Substitutions in a minibinder against ribosomal protein uS15

The target is small ribosomal subunit protein uS15 from Escherichia coli.

Target sequence: MSLSTEATAKIVSEFGRDANDTGSTEVQVALLTAQINHLQGHFAEHKKDHHSRRGLLRMVSQRRKLLDYLKRKDVARYTQLIERLGLRR

Starting binder sequence: MSLVDRLVRLLVRLADRQGVDYLRVSFSRMEAVYEDFYDYLLEEEGFSEEDETDEFYEATVDAMMELLGAIFDASDEELEEFVRRYRNQ

In silico complex, binder last:
Amino acid sequence: MSLSTEATAKIVSEFGRDANDTGSTEVQVALLTAQINHLQGHFAEHKKDHHSRRGLLRMVSQRRKLLDYLKRKDVARYTQLIERLGLRR
Amino acid sequence: MSLVDRLVRLLVRLADRQGVDYLRVSFSRMEAVYEDFYDYLLEEEGFSEEDETDEFYEATVDAMMELLGAIFDASDEELEEFVRRYRNQ
């Protein structure tokens, strides 16, 4: 299940440099975080949906890749992002 | 031993260290274990950033899917056997 158009636009506005900044690392991490949180609620009702289970794990993996990239390039942006999203480490 | 099998063993080791009760654990708790797993592998089990290929990330997904299958899709007896297998080699 994907995020609504409204939820996506809010995340781009909040984490991007402007309303059209859909590709920045921060925006991508924020979108993945929202998608992960949304799927967690899905599993409360659909415990045997193996396709969505694997999809969730892939999103967690993708978010880790992006965070590792950001940390290597700009540790200050990385630190701010994890604080803003409430992520561990 | 395959990469996936090695990763399942290490994942069980991490889950055990974190005090996971496999018979009662929630999906969200196991997702938290998965989020810690990358740091655990790099910091404690000798993996490096050079090991973080797409194949490696997919292997971590595969390993987690095997453990989640045992936790949520198998009988309690099958789950206990699964965990014993990976604890004892």

The structures and binding effects described here may be plausible, but all are computed and none is measured.

1. The first candidate combines Y34K, Y38N and D39E in binder helix 2 and scores far below the starting design, which serves as the reference. In the reference, Y34 lies against target L57 and V60, Y38 hydrogen-bonds to target S61 and rests against R64, and D39 forms salt bridges with target R64 and R89. The candidate cannot be placed reliably on the target. Losing the aromatic rings is a plausible cause, though the substitutions cannot be judged separately.

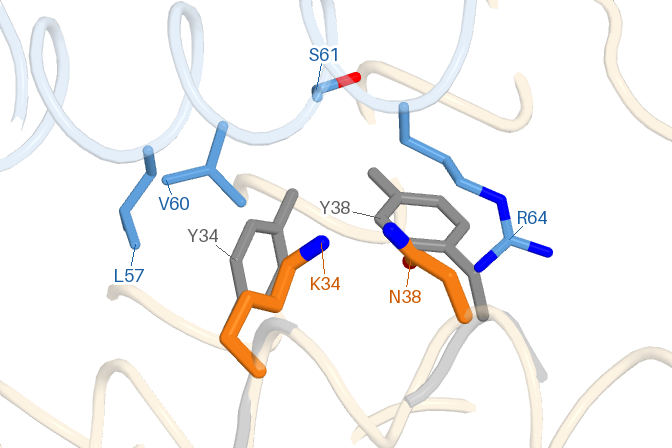
Y34K and Y38N overlaid on the reference pose near target L57, V60, S61 and R64, with old side chains gray, new ones orange and target residues blue. Only one of the repeated predictions is pictured each time, with dashes for its possible hydrogen bonds; some don't hold up in repeat predictions, and the text doesn't count them.

2. M64F, in binder helix 3, leaves computed binding about the same. Methionine and phenylalanine both contact target L57, so the ring appears to do the same nonpolar job without reaching a new partner. The reference keeps M64.

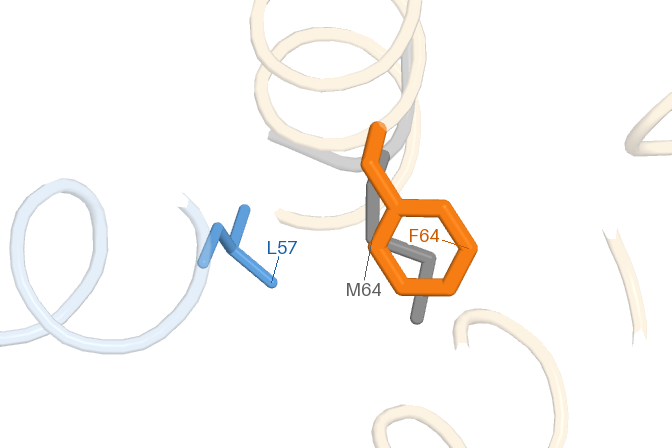
M64F beside target L57.

3. Y57D, also in helix 3, is computed to be unfavorable. The tyrosine lies along target K65, whereas the aspartate candidate has no dependable bound structure. An acid might seem suited to a lysine neighbor, but aspartate is probably too short to cover the lysine's hydrocarbon stem, and target D68 may repel it. Y57 stays.

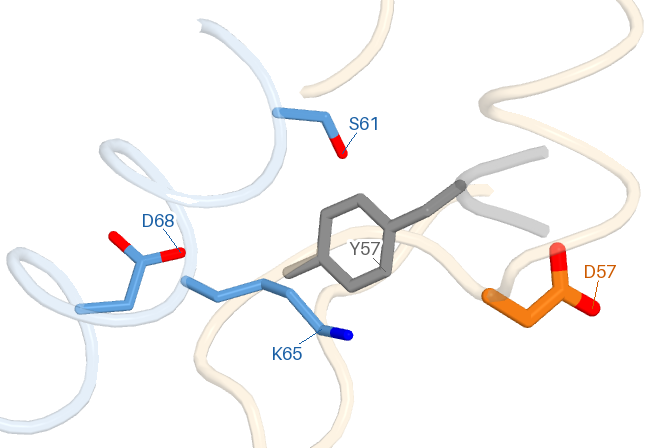
Y57D overlaid on the reference pose, with target S61, K65 and D68.

4. With E35Y and D39Q in helix 2 and D62Y in helix 3, computed binding goes down sharply. Each substitution removes an acid paired with arginine: E35 with target R63, D39 with target R64 and R89, and D62 with target R54. The new contacts are too uncertain to describe. The result suggests that charge pairing matters collectively on this basic surface, and the reference is unchanged.

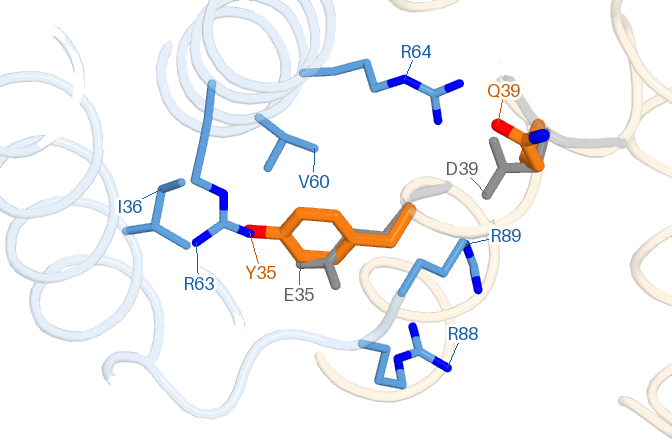
E35Y and D39Q overlaid on the reference pose, near target R63, R64, R88 and R89.

5. E49L, in the binder loop between helices 2 and 3, makes the modelled interaction stronger. The glutamate only grazes target R72, while the leucine settles against both D68 and R72 of the target. Charged side chains have nonpolar stems that leucine can cover, and removing an acid near target D68 may also help. This candidate becomes the reference.

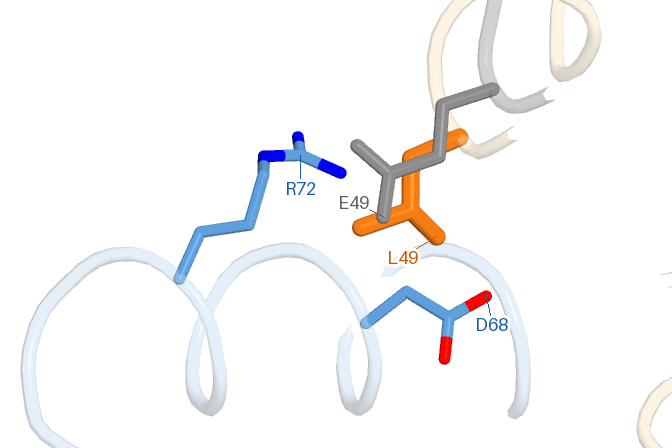
E49L with target D68 and R72.

6. The combination of Y34Q, Y38E and D73Y is computed to be strongly unfavorable and is set aside. Besides replacing the helix 2 tyrosines, it removes a helix 3 aspartate that hydrogen-bonds to target H50 and pairs with target R53. No trustworthy complex emerges. As in candidate 1, polar residues replace the rings at 34 and 38, but a third substitution again prevents a clean attribution.

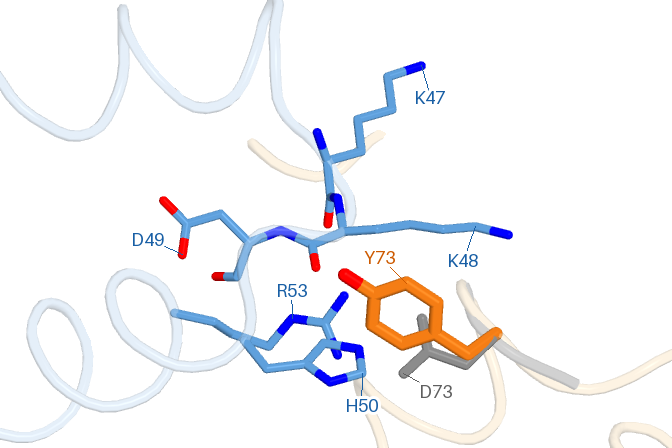
D73Y overlaid on the reference pose, with target K47, K48, D49, H50 and R53.

7. Y57R scores about level with the reference and is not retained. The tyrosine contacts target S61 and K65, and the arginine still lies along K65 despite their like charges. Elsewhere, binder Y38 loses its packing against target S61, as does binder L49 against target R72. Set beside Y57D, this suggests that a long side chain matters more here than a charge opposite to the lysine's.

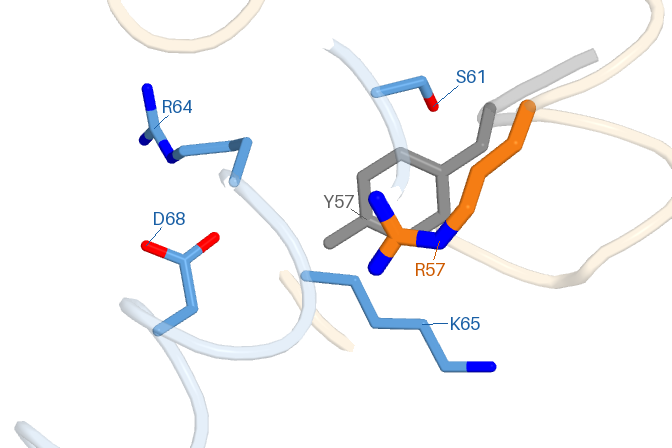
Y57R among target S61, R64, K65 and D68.

8. G69D, in helix 3, is computed to be neutral. The glycine makes only marginal contact with target R53, and the aspartate gains a hydrogen bond to target H50. Such a bond may do little more than replace bonds to water, which could explain the lack of benefit. G69 remains.

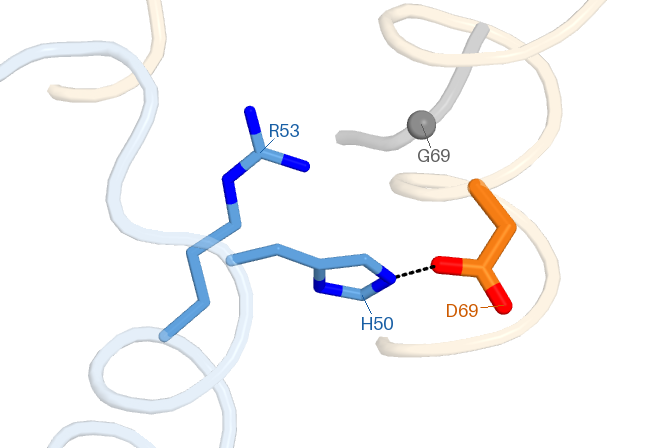
G69D near target H50 and R53.

9. Computed binding holds steady with E58N in helix 3. The glutamate forms salt bridges with target R54 and R58, whereas the asparagine merely brushes target R58. Binder D39 also loses its packing against target R89. The bridges from this position seem dispensable, perhaps because binder D62 offers target R54 another partner. The reference retains E58.

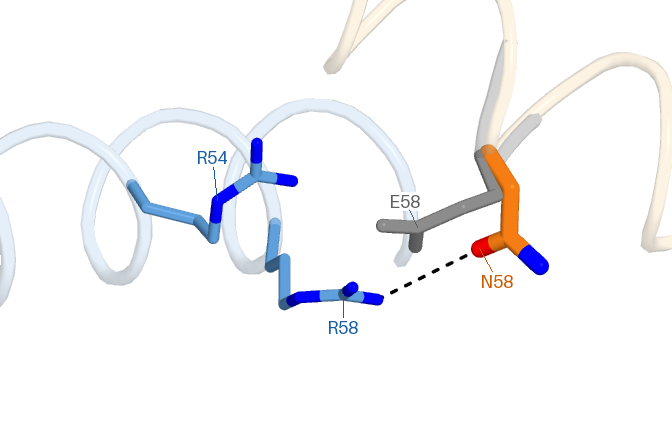
E58N facing target R54 and R58.

10. L42Y, in helix 2, makes no appreciable difference to the modelled interaction. Both leucine and tyrosine sit at the limit of contact with target R64 and D68, so the larger side chain apparently adds little buried surface. The substitution is not carried forward.

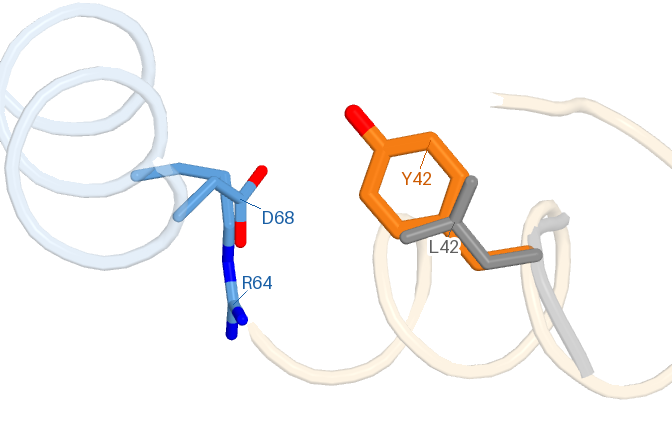
L42Y with target R64 and D68.

11. The F27G candidate scores about the same as the reference. This helix 2 phenylalanine nestles against target F43, R53 and L56, and glycine keeps no consistent contact with the target. Removing so much packing would ordinarily carry a cost, and the contacts do not explain why none appears. F27 is kept.

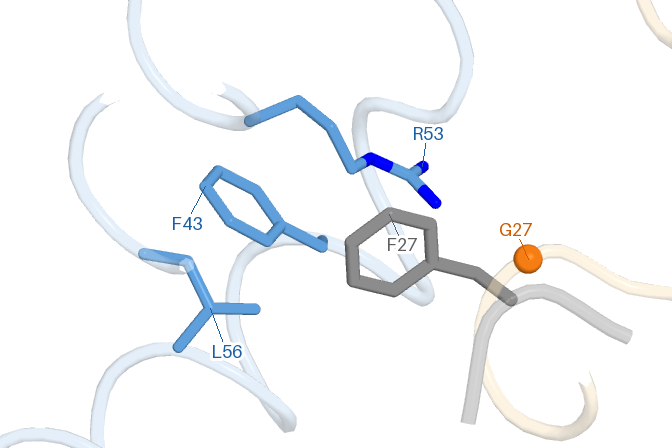
F27G beside target F43, R53 and L56.

12. With V61Y in helix 3, the modelled interaction gets much weaker. Valine fits among target R54, L57 and R58. Tyrosine still contacts L57 and R58 and hydrogen-bonds to the backbone of R54, but binder E58 and D62 lose their salt bridges to that arginine, and binder D39 its packing against target R89. New contacts from binder F27, Y34 and Y57 to target L57, S61 and D68, respectively, do not compensate. The ring is probably too bulky for the site, and V61 stays.

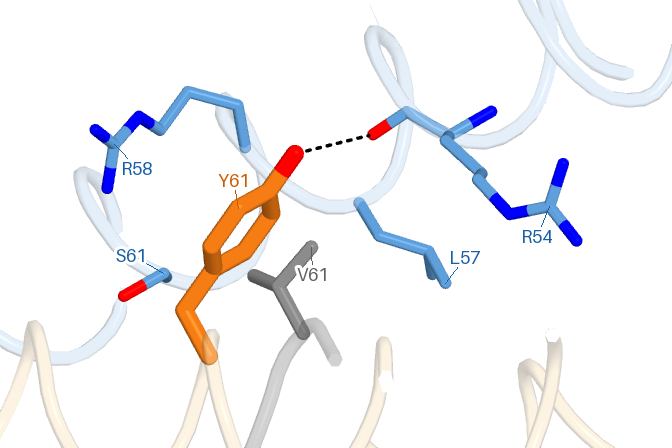
V61Y among target R54, L57, R58 and S61.

13. E31T, in helix 2, leaves computed binding essentially unchanged. The glutamate hydrogen-bonds to target Q40, while the shorter threonine only skims target Q40, L56 and V60. That hydrogen bond therefore seems to contribute little, and the reference stands.

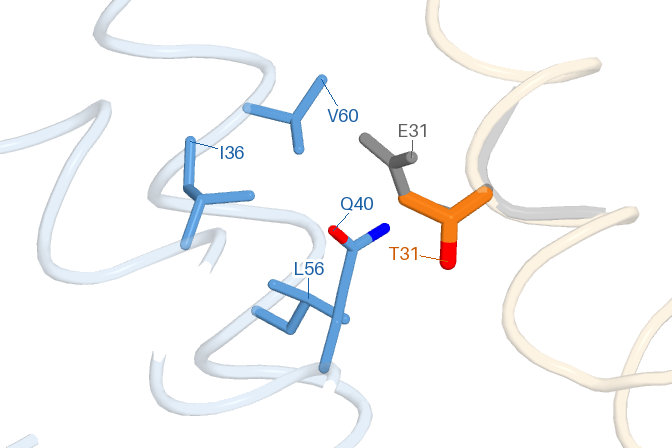
E31T with target I36, Q40, L56 and V60.

14. Y38F is computed to be favorable. Removing the hydroxyl ends the hydrogen bond to target S61, yet the ring stays against target S61 and R64. The useful part of this helix 2 residue thus appears to be the ring, and burying the hydroxyl may cost more than its bond returns. The new reference carries Y38F and E49L.

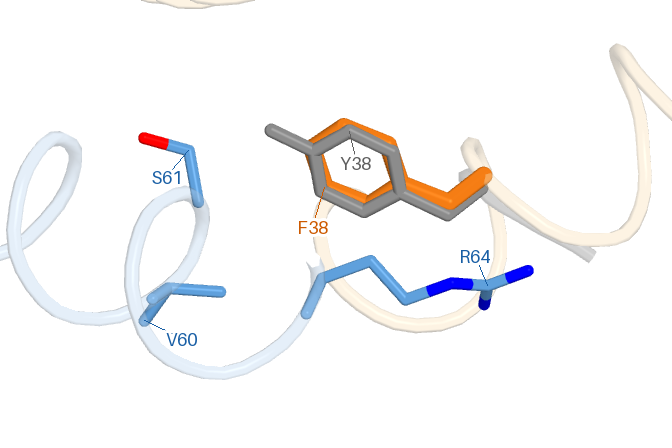
Y38F beside target V60, S61 and R64.

15. Computed binding goes down with F38M. Methionine keeps the contact with target R64 but gives up target S61. Binder Y57 also loses its packing against S61 while gaining a hydrogen bond to target D68, and binder L49 no longer rests on D68. A flat, rigid ring probably fills this site and supports its neighbors better than a flexible chain does. F38 is retained.

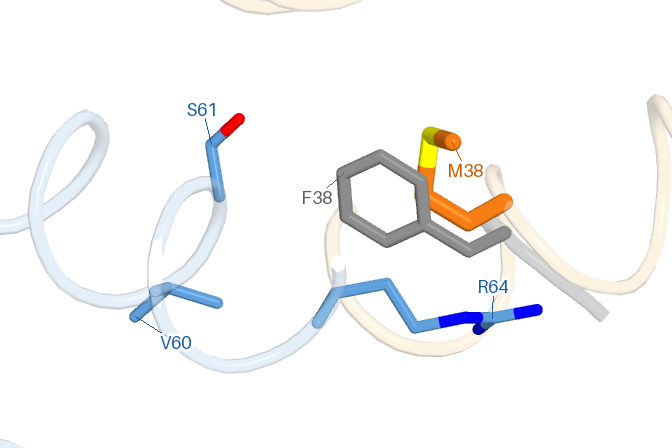
F38M beside target V60, S61 and R64.

16. Y57R, now on the reference containing F38, is again computed to be neutral. The arginine keeps the tyrosine's contact with target K65, bringing like charges close, but not its contact with target S61. Binder D73 also loses its packing against target H50. Arginine appears tolerated without being an advantage by itself, so the reference does not change.

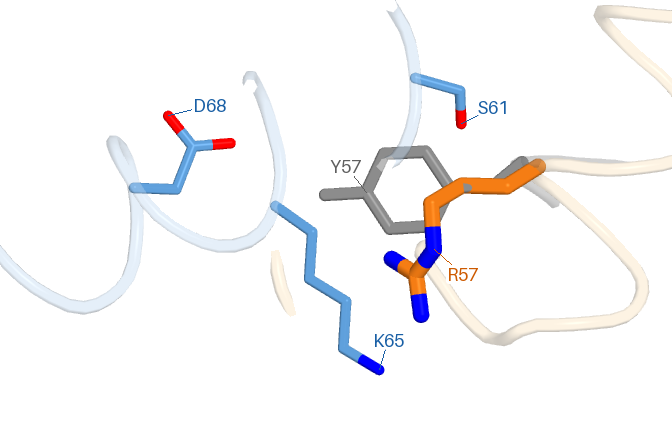
Y57R with target S61, K65 and D68.

17. A candidate combining E31L, E52F and Y57R scores above the reference. In helix 2, L31 exchanges the hydrogen bond to target Q40 for packing against target Q40, L56 and V60. In the loop, E52F removes an acid close to target D68, although the ring hardly reaches that residue. Binder R57 lies along target K65 and now forms a salt bridge with target D68 and a hydrogen bond to the backbone of target S61. Since Y57R alone is neutral, the gain seems to need at least one of the others, perhaps through added nonpolar contact or reduced repulsion. All three enter the reference.

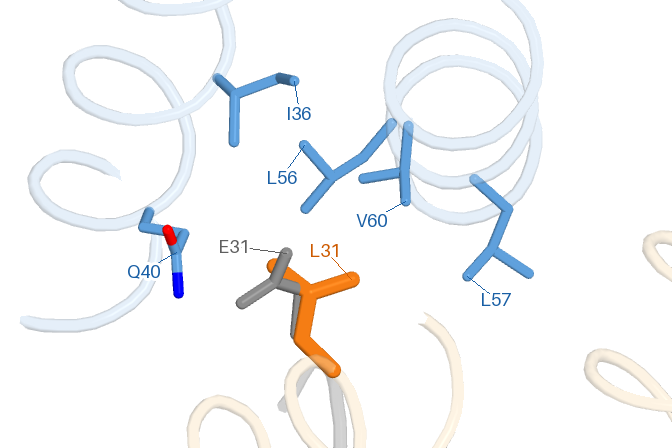
E31L among target I36, Q40, L56, L57 and V60.

18. Together, F38H, V61W and L68Q make the modelled interaction far weaker. In the reference, F38 contacts target S61 and R64, V61 sits among target R54, L57 and R58, and L68 in helix 3 lies against target R53 and L57. The candidate's placement is too uncertain to show new contacts. Crowding by tryptophan would agree with V61Y, but the added polarity at 38 and 68 may also contribute. None is kept.

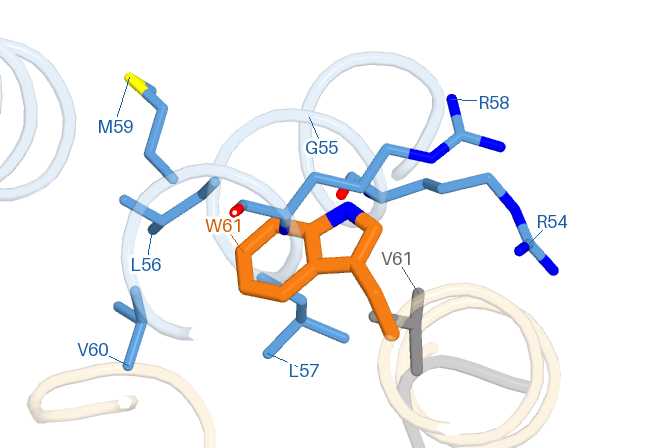
V61W overlaid on the reference pose, with target residues R54 through V60.

19. E58D scores on a par with the reference and is not adopted. The charge is preserved, but the shorter side chain loses the salt bridges to target R54 and R58 and finds no lasting partner. As with E58N, those bridges appear to add little to predicted binding.

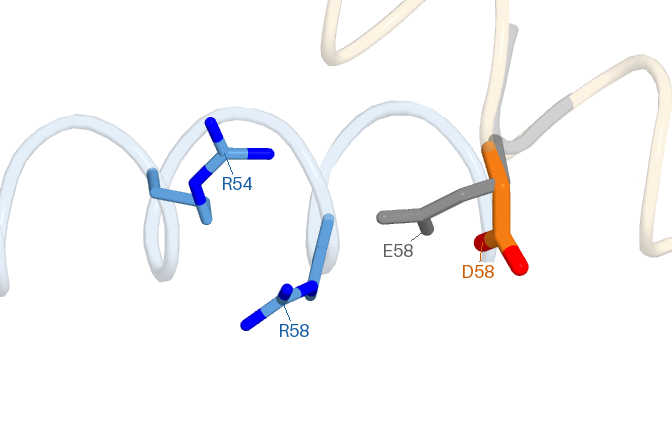
E58D facing target R54 and R58.

The best design overall is candidate 17, which carries E31L, Y38F, E49L, E52F and Y57R. It scores far above the starting design, and its interface is predicted with confidence.

Final binder sequence: MSLVDRLVRLLVRLADRQGVDYLRVSFSRMLAVYEDFFDYLLEEEGFSLEDFTDEFREATVDAMMELLGAIFDASDEELEEFVRRYRNQ

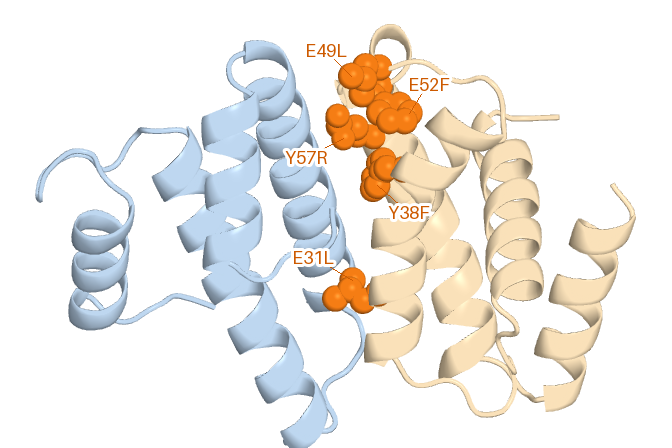
The whole final complex, with the target pale blue, the binder pale orange and the side chains that differ from the start as orange spheres.

The predictions favor a binder whose helices 2 and 3 cover the nonpolar patch around target L56, L57 and V60. Binder L31, Y34, V61, M64, M65 and L68 supply that cover, though not all are tested individually. Position 61 does far better with compact valine than with tyrosine, while 64 accepts methionine or phenylalanine. Next to this patch, against target S61 and R64, position 38 prefers phenylalanine to tyrosine or methionine.

Near target K65, D68 and R72, the predictions favor leucine over glutamate at binder position 49 and a long side chain, tyrosine or arginine, at 57. The advantage of binder L31, F52 and R57 is seen only as a set. Binder acids at 35, 36, 39, 54, 62 and 73 meet the target's surrounding arginines and lysine. Some contacts count for less than they seem to, since binder F27 and E58 can each be replaced with little computed effect.

The changes to avoid, on these predictions, are a bulky ring at binder position 61, aspartate at 57, and combinations that make both 34 and 38 polar or strip several arginine-paired acids at once.